# Designing a nanobody against molybdenum cofactor biosynthesis protein D

The target is molybdenum cofactor biosynthesis protein D (molybdopterin converting factor small subunit) from Synechococcales.

Target sequence: MLRVLLFASLRERAGWEERTLPLPSESPTARQVWEGLHLGPLLGISIAVNQQLVDADQRLKAGDELAFLPPFTGG

Starting nanobody binder, numbered sequentially rather than by an antibody scheme: EVQLVESGGGLVQPGGSLTLSCAASGFTGVFLAWAWYRQAPGKKRELVAYIYDVNKKIYMKSVKGRFTISRDNAKNSVYLQMNSLRAEDTAVYYCAAEADDGDEYYWGQGTLVTVSS

A model of the two together, with the target as the first chain:
């Protein structure tokens, strides 16, 4: 099971901010989990596992906390 | 008008510590999230630390365990405690704040941190 967190505008796009989800495979990537959420393209999305920023190819295991953050605009 | 003002930057030796602060004026609510970004010369701006709500903190790999982000909602402020500083931490540090469902973002002007002998 993964604890999946959505921040900022992703919460409203999905209609939730936190869910516990089953792993889609034995060792999925963060990209694969994102694709299963059907929230749009990954471009510009920041990813964290256990409060640490990672690349989209980061492999996940049971018990991980996976967070997605949209890009900050402006600036 | 909402303004973010950073402070606490400066010159420090390797292994030293600094506390960066950023305070908002002109906003009476509570921001949804705060972040610190940094940009070193010749490099892209990168997310250093992010705080959403009171307990949801995220750090870049190279700073986790050395930097701590925190917020004080009563003062509309965010902080970055930077310990065990390294030359690679030299950059201009920017605070950012997110209001109103991620549709409004505010940025500070930046504060320079230099880590050098």
């Amino acid at each position: 099971m993964l604890r999946v967190l959505l921040f900022a505008s992703l919460r409203e796009r999905a209609g939730w901010e936190e869910r516990t989800l089953p792993l889609p495979s034995e060792s999925p990537t963060a990209r694969q989990v994102w694709e299963g959420l059907h929230l749009g393209p990954l471009l510009g999305i920041s990813i964290a596992v256990n409060q640490q920023l990672v690349d989209a190819d980061q492999r996940l295991k049971a018990g991980d906390e996976l967070a997605f953050l949209p890009p900050f605009t402006g600036g | 008008e909402v303004q973010l003002v950073e402070s606490g930057g400066g010159l420090v030796q390797p292994g030293g510590s600094l506390t960066l602060s950023c305070a908002a004026s002109g906003f009476t609510g509570v921001f949804l999230a705060w972040a610190w970004y940094r940009q070193a010369p010749g490099k892209k701006r990168e997310l250093v630390a992010y705080i959403y709500d009171v307990n949801k903190k995220i750090y870049m790999k190279s700073v986790k365990g050395r930097f701590t982000i925190s917020r004080d909602n009563a003062k509309n402020s965010v902080y970055l405690q930077m310990n065990s500083l390294r030359a690679e931490d030299t950059a201009v540090y920017y605070c950012a704040a997110e209001a109103d469902d991620g549709d409004e973002y505010y940025w500070g002007q930046g504060t320079l941190v230099t880590v050098s002998s």

Every structure and binding outcome described here is a computational prediction, not a measurement.

Trial 1. Tyr105Ser replaces a ring in the binder's CDR3 loop that rests against target Phe72 and Thr73. The calculations indicate that the change favors complex formation. Ser105 keeps both contacts and adds hydrogen bonds to Thr73, including its backbone, probably because a short side chain puts the hydroxyl within reach. This variant becomes the working design.

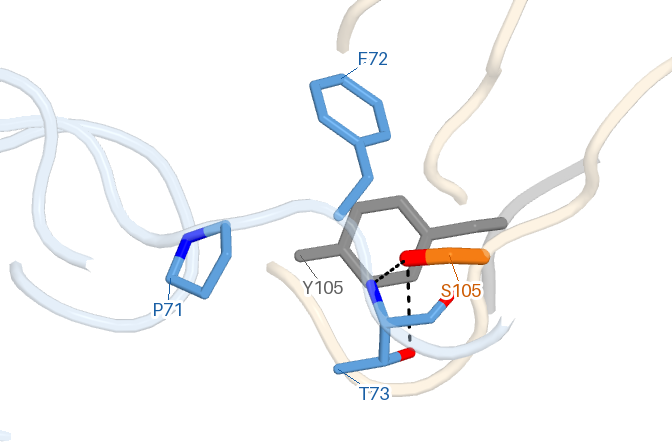
Tyr105Ser beside target Pro71, Phe72 and Thr73, with the old side chain gray, the new one orange and target residues blue. Dashes in these pictures mark polar contacts in a single prediction; the text follows the consensus of the predictions, so the two can differ.

Trial 2. Ala33Ile in CDR1 and Glu98Met in CDR3 alter two neighbors of target Phe72, which the alanine grazes and the glutamate lies against. With both introduced, predicted affinity rises. Ile33 reaches target Leu69 and Phe72, while Met98 stays against Phe72, plausibly giving that ring more hydrophobic surroundings. Both changes join the working design.

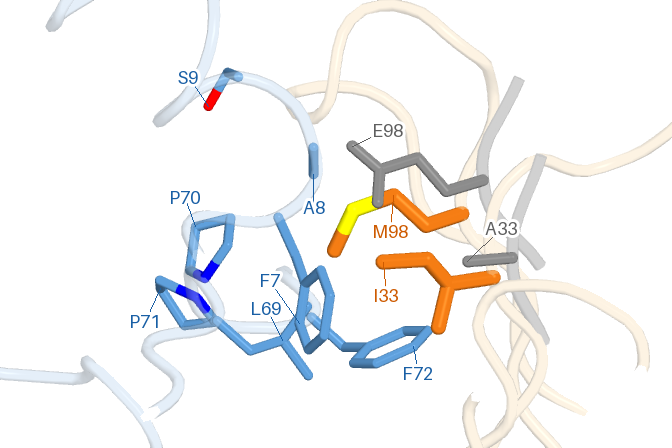
Ala33Ile and Glu98Met near target Phe7, Leu69 and Phe72.

Trial 3. Tyr59Trp alters a CDR2 residue whose backbone pairs with target Gln51 and Leu53, and Ser105Arg replaces the serine bonded to target Thr73. The modelled interaction loses much of its strength against the working design. Trp59 preserves the pairing, while Arg105 leaves Thr73 for the backbone of target Pro71. Losing Thr73 may matter, but either change could be responsible, and neither is kept.

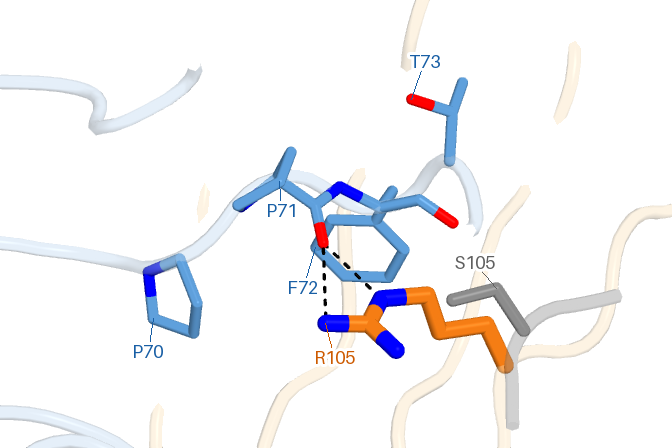
Ser105Arg beside target Pro70 through Thr73.

Trial 4. Ser105Thr adds a methyl group to the serine nestled against target Phe72 and Thr73. This binder is predicted to underperform the working design by a wide margin. Thr105 still hydrogen-bonds to Thr73 but no longer packs against it, and binder Ile33 loses target Leu69. A hydroxyl seems insufficient here, perhaps because branching spoils the fit. Serine stays.

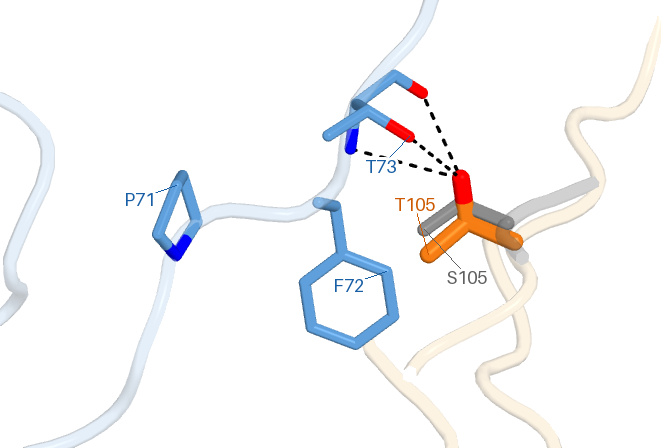
Ser105Thr beside target Pro71, Phe72 and Thr73.

Trial 5. Met98Ser shortens a side chain lying against target Phe72. The variant shows a large loss in computed affinity. Ser98 still meets the ring, but binder Ile33 loses target Leu69 as binder Tyr50 and Ile58 pick up contacts. A small polar residue probably covers Phe72 less well than methionine, which is retained.

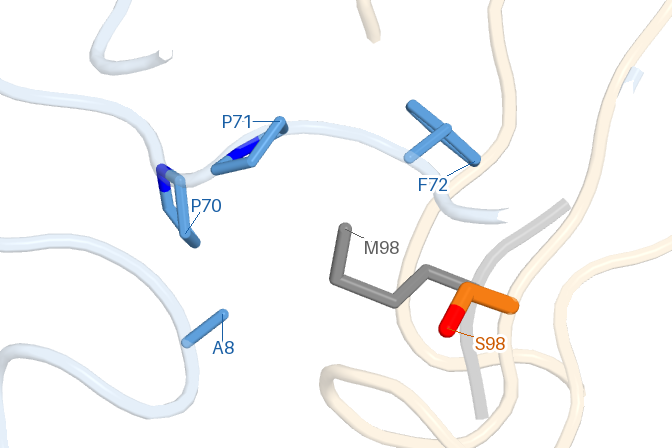
Met98Ser near target Ala8 and Pro70 through Phe72.

Trial 6. Gly102Leu and Asp103Glu alter CDR3, where the glycine has no stable partner and the aspartate only brushes target Thr73. By calculation, the pair strongly disfavors complex formation. Leu102 finds no partner either, and Glu103 merely grazes target Ser9. These contacts explain little, though replacing glycine may restrict the loop's shape. Both changes are dropped.

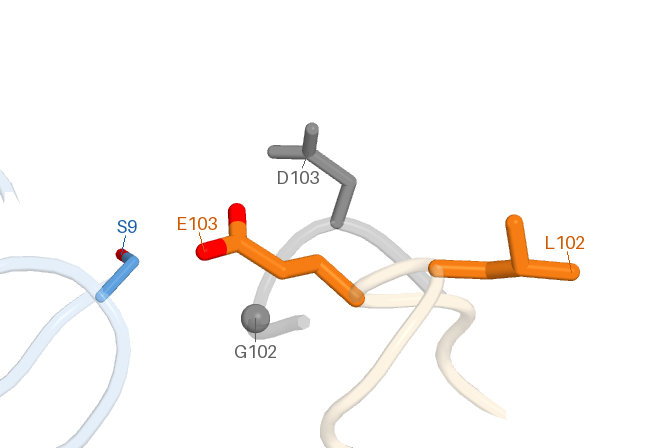
Gly102Leu and Asp103Glu with target Ser9.

Trial 7. Tyr59Val puts a small branched residue where the binder's backbone bonds to target Gln51 and Leu53. With it in place, predicted affinity falls sharply. Val59 keeps only the Leu53 bond, and binder Lys64 loses its hydrogen bond to target Asn50. Tyrosine may help position this stretch of the binder, and it stays.

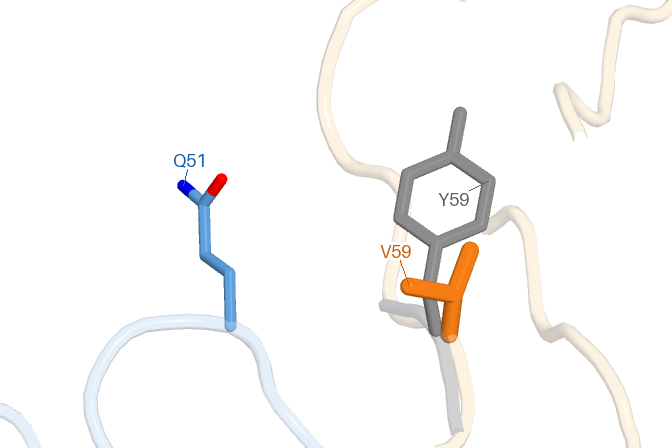
Tyr59Val beside target Gln51.

Trial 8. Ile58His, Ala96Ile and Asp103Thr come together. Binder Ile58 sits against target Ala48, Gln51 and Leu53, Ala96 touches target Phe72, and Asp103 skims target Thr73. The interaction is predicted to be far weaker than the working design's. No reliable pose emerges, so new contacts cannot be read. Polarity at 58 or crowding at 96 are only guesses at a cause, and all three changes are discarded.

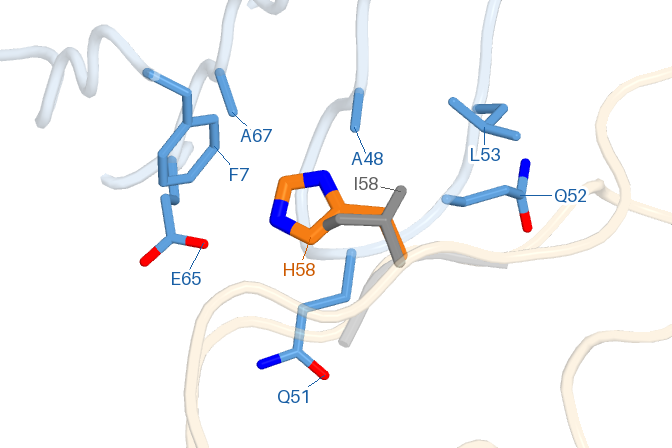
Ile58His with target residues including Ala48, Gln51 and Leu53.

Trial 9. Tyr50Ile replaces a CDR2 ring touching target Phe7 and Leu69, while Asp101Ser removes a CDR3 charge with no lasting contact. In the prediction, this binder performs about like the working design, which stands. Ile50 holds only Leu69, and Ser101 remains unengaged. Binder Ile58 takes over from Ile33 against Leu69, so losing that Ile33 contact need not be costly in itself.

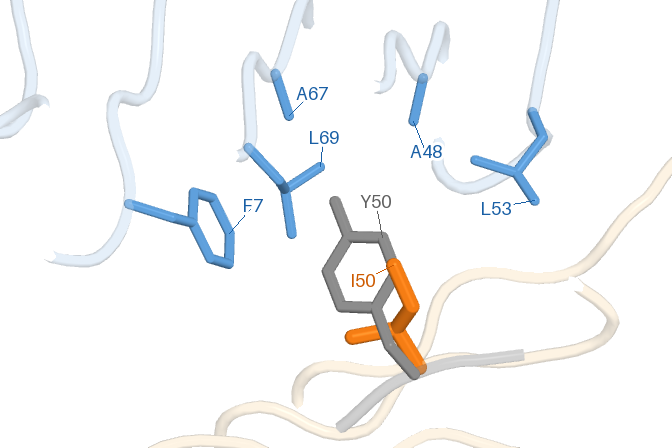
Tyr50Ile with target residues including Phe7 and Leu69.

Trial 10. Tyr59Asn places a small amide at the position paired with target Gln51 and Leu53. The result is a large loss in predicted affinity. Both backbone bonds survive, yet binder Tyr50 loses target Phe7 and binder Lys64 loses target Asn50, as with valine. This again suggests that the tyrosine supports its neighbors, and it is kept.

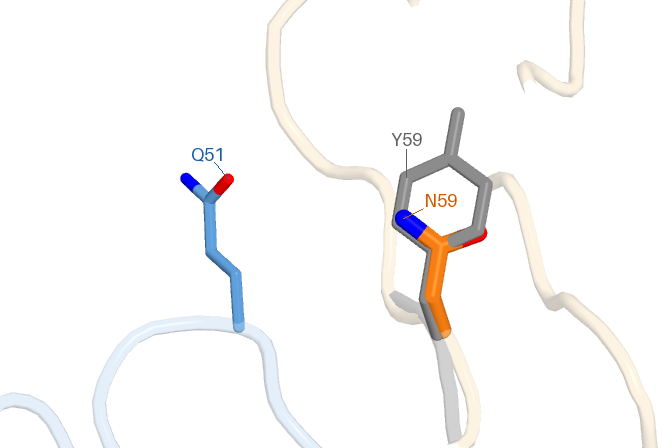
Tyr59Asn beside target Gln51.

Trial 11. Tyr52Thr replaces a CDR2 residue that touches target Phe7 and hydrogen-bonds to target Arg11, and Ser105His enlarges the serine beside target Phe72 and Thr73. The calculations indicate that together they strongly disfavor binding. Thr52 keeps Phe7 but not Arg11, while His105 retains serine's partners. The contacts do not reveal which change is costly, and the pair is set aside.

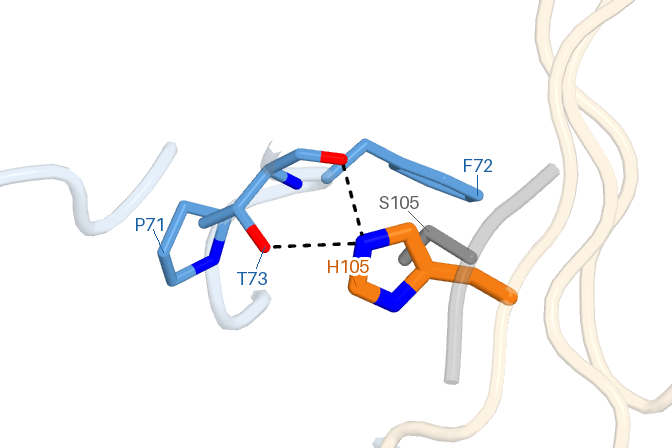
Ser105His beside target Pro71, Phe72 and Thr73.

Trial 12. Met98Tyr swaps the flexible chain against target Phe72 for an aromatic ring. With tyrosine introduced, modelled affinity drops steeply. Tyr98 touches target Ala8 as well as Phe72, but binder Leu32 loses Ala8 and binder Ile33 loses target Leu69. The rigid ring may displace CDR1, and methionine remains.

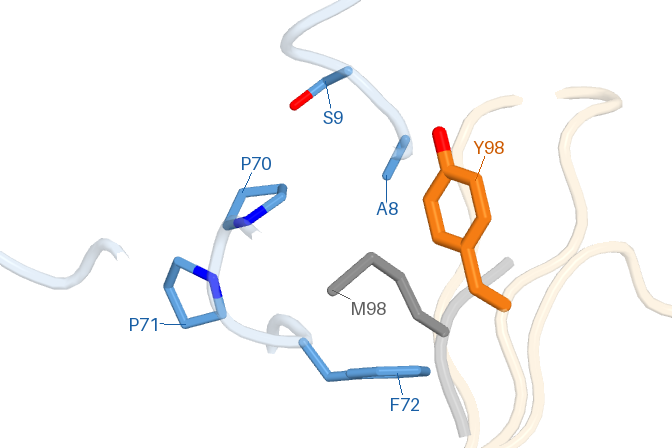
Met98Tyr near target Ala8, Ser9 and Phe72.

Trial 13. Tyr52Asp changes the partner of target Phe7 and Arg11, while Ala96Val and Met98Ile change two residues against target Phe72. The computed interaction is much weaker than the working design's. Asp52 keeps only Phe7, and although Ile98 still meets Phe72, binder Val96 and Ala35 do not. Branched side chains may distort the pocket for that ring, but no change is isolated, and none is kept.

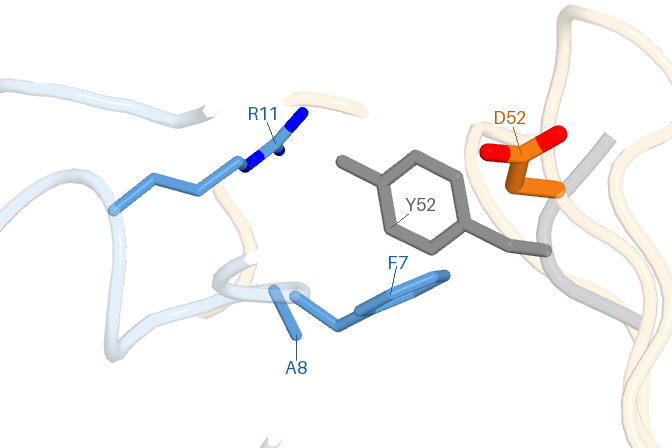
Tyr52Asp near target Phe7, Ala8 and Arg11.

Trial 14. Met98Glu restores the starting residue against target Phe72 while leaving binder Ile33 in place. The binder is expected to fall far short of the working design. Glu98 touches the ring, but CDR1 loses contacts with target Ala8 and Leu69. This isolates the value of methionine, which stays, and suggests that a charge suits this hydrophobic site poorly.

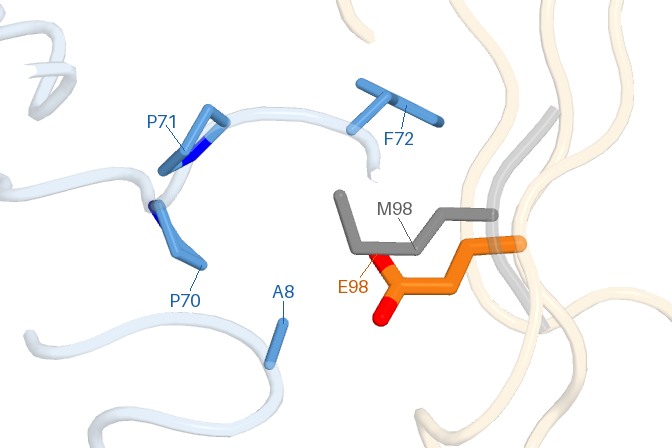
Met98Glu near target Ala8 and Pro70 through Phe72.

Trial 15. Tyr52Thr, now alone, removes the ring that contacts target Phe7 and Arg11. The variant shows a gain in predicted affinity. Thr52 keeps Phe7 and gives up Arg11, while binder Lys56 gains a salt bridge to target Glu65 and binder Asp103 reaches target Pro70. The smaller residue may let the loops settle closer. It enters the working design, and the comparison points to Ser105His as the liability in trial 11.

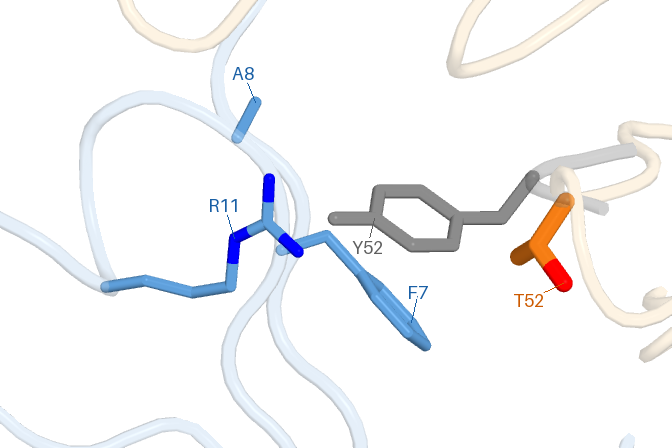
Tyr52Thr near target Phe7, Ala8 and Arg11.

Trial 16. Trp34Met, Lys56Arg and Asp103Ile are combined. Binder Trp34 hardly reaches target Phe72, Lys56 touches target Leu5 and bridges to Glu65, and Asp103 now hydrogen-bonds to target Ser9 and Thr73. By calculation, the set strongly disfavors complex formation. Met34 has no stable contact, Arg56 bridges to target Glu18 instead, and Ile103 loses the hydrogen bonds. Those lost bonds, or disturbed packing within the binder at 34, could explain it. None is adopted.

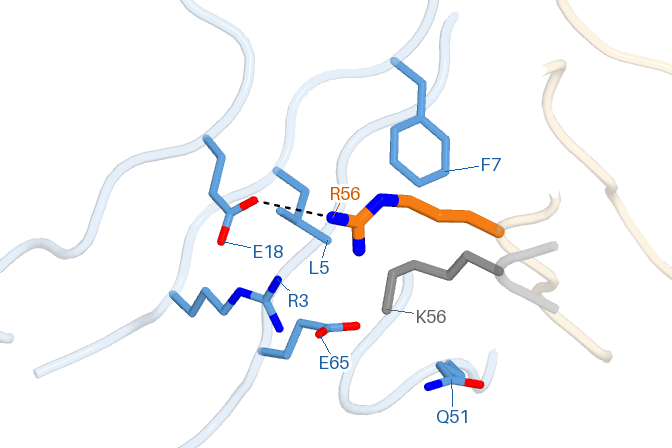
Lys56Arg with target residues including Leu5, Phe7, Glu18 and Glu65.

Trial 17. Val54Lys, Lys56Arg and Ile58Val all lie in CDR2. Val54 has no regular partner, Lys56 meets target Leu5 and Glu65, and Ile58 touches target Ala48, Gln51 and Leu53. With all three introduced, predicted affinity rises. Lys54 forms a salt bridge with target Glu17, Arg56 keeps its partners and adds target Phe7, and Val58 preserves isoleucine's contacts. Binder Asp100 also bridges to target Arg11. Better charge pairing is a likely reason, though the credit cannot be divided, and all three are carried forward.

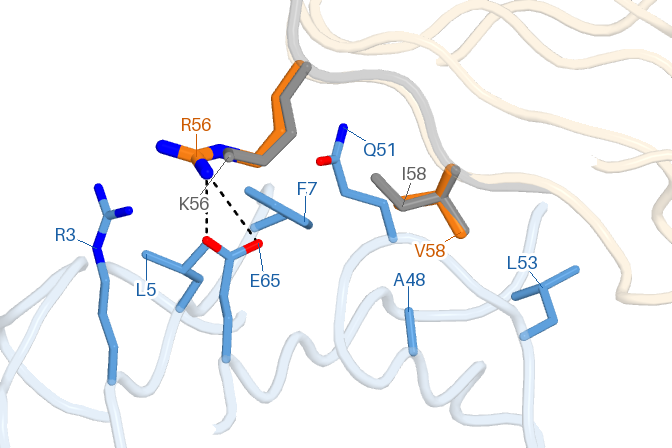
Lys56Arg and Ile58Val with target residues including Leu5, Phe7, Leu53 and Glu65.

Trial 18. Tyr59Asn revisits the backbone partner of target Gln51 and Leu53, and Ser105Ile removes the hydroxyl beside target Thr73. The modelled interaction weakens greatly against the working design. Asn59 maintains the pairing, but Ile105 touches only target Phe72. New contacts from binder Asp101 apparently cannot compensate. The result fits the earlier sensitivity of both positions, and both changes are dropped.

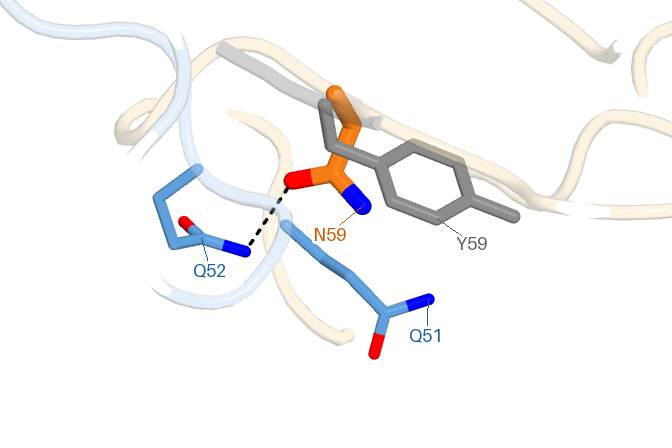
Tyr59Asn beside target Gln51 and Gln52.

Trial 19. Tyr50Val shrinks the residue against target Phe7 and Leu69. This binder is predicted to underperform the working design. Val50 keeps both contacts, but salt bridges rearrange: binder Arg56 moves from target Glu65 to Glu18, and binder Asp53 replaces Asp100 at target Arg11. Since isoleucine appears tolerated in trial 9, valine may simply fill too little space. Tyrosine stays.

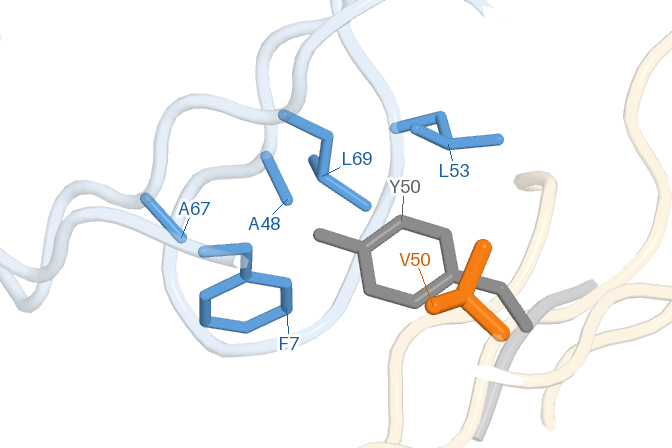
Tyr50Val with target residues including Phe7 and Leu69.

The best design overall comes from trial 17 and is predicted to bind far better than the starting nanobody. It carries Ala33Ile, Tyr52Thr, Val54Lys, Lys56Arg, Ile58Val, Glu98Met and Tyr105Ser.

Final sequence: EVQLVESGGGLVQPGGSLTLSCAASGFTGVFLIWAWYRQAPGKKRELVAYITDKNRKVYMKSVKGRFTISRDNAKNSVYLQMNSLRAEDTAVYYCAAMADDGDESYWGQGTLVTVSS

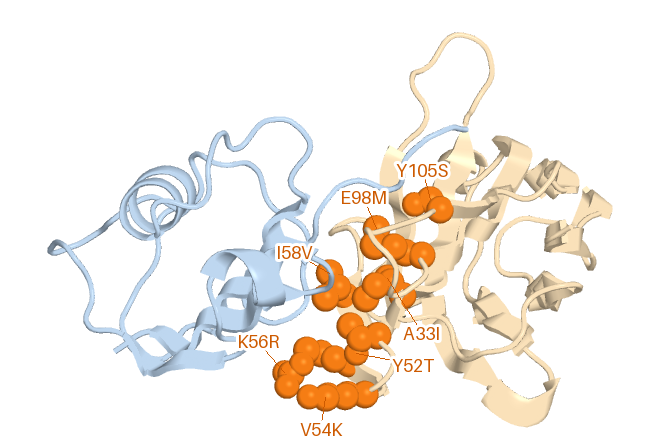
The final complex, with the target pale blue, the binder pale orange and the side chains that differ from the start as orange spheres.

The predictions favor a binder that encloses target Phe72 in a largely hydrophobic pocket, built here from Ile33, Ala35, Tyr37, Ala96, Met98 and Trp107. Binder position 98 does best with flexible, nonpolar methionine, and much worse with serine, glutamate or tyrosine. Position 105 favors serine, whose small size and hydroxyl suit target Thr73. Every variant with a bulkier residue there fares worse, as do both combinations that enlarge binder Ala96.

Along CDR2, the predictions favor tyrosine at 59, even though its bonds to target Gln51 and Leu53 run through the backbone. They also favor a sizeable hydrophobic residue at 50 against target Leu69, compact threonine at 52 against target Phe7, and an aliphatic residue at 58 against target Leu53. Positive side chains at 54 and 56 pair with target Glu17 and Glu65, and aspartate at 103 bonds to target Ser9, although the evidence for these and for 58 comes from combined changes. The changes to avoid are those that crowd the Phe72 pocket, put a polar residue at 98, or replace binder Tyr59 or Ser105, even when the direct contacts appear to survive.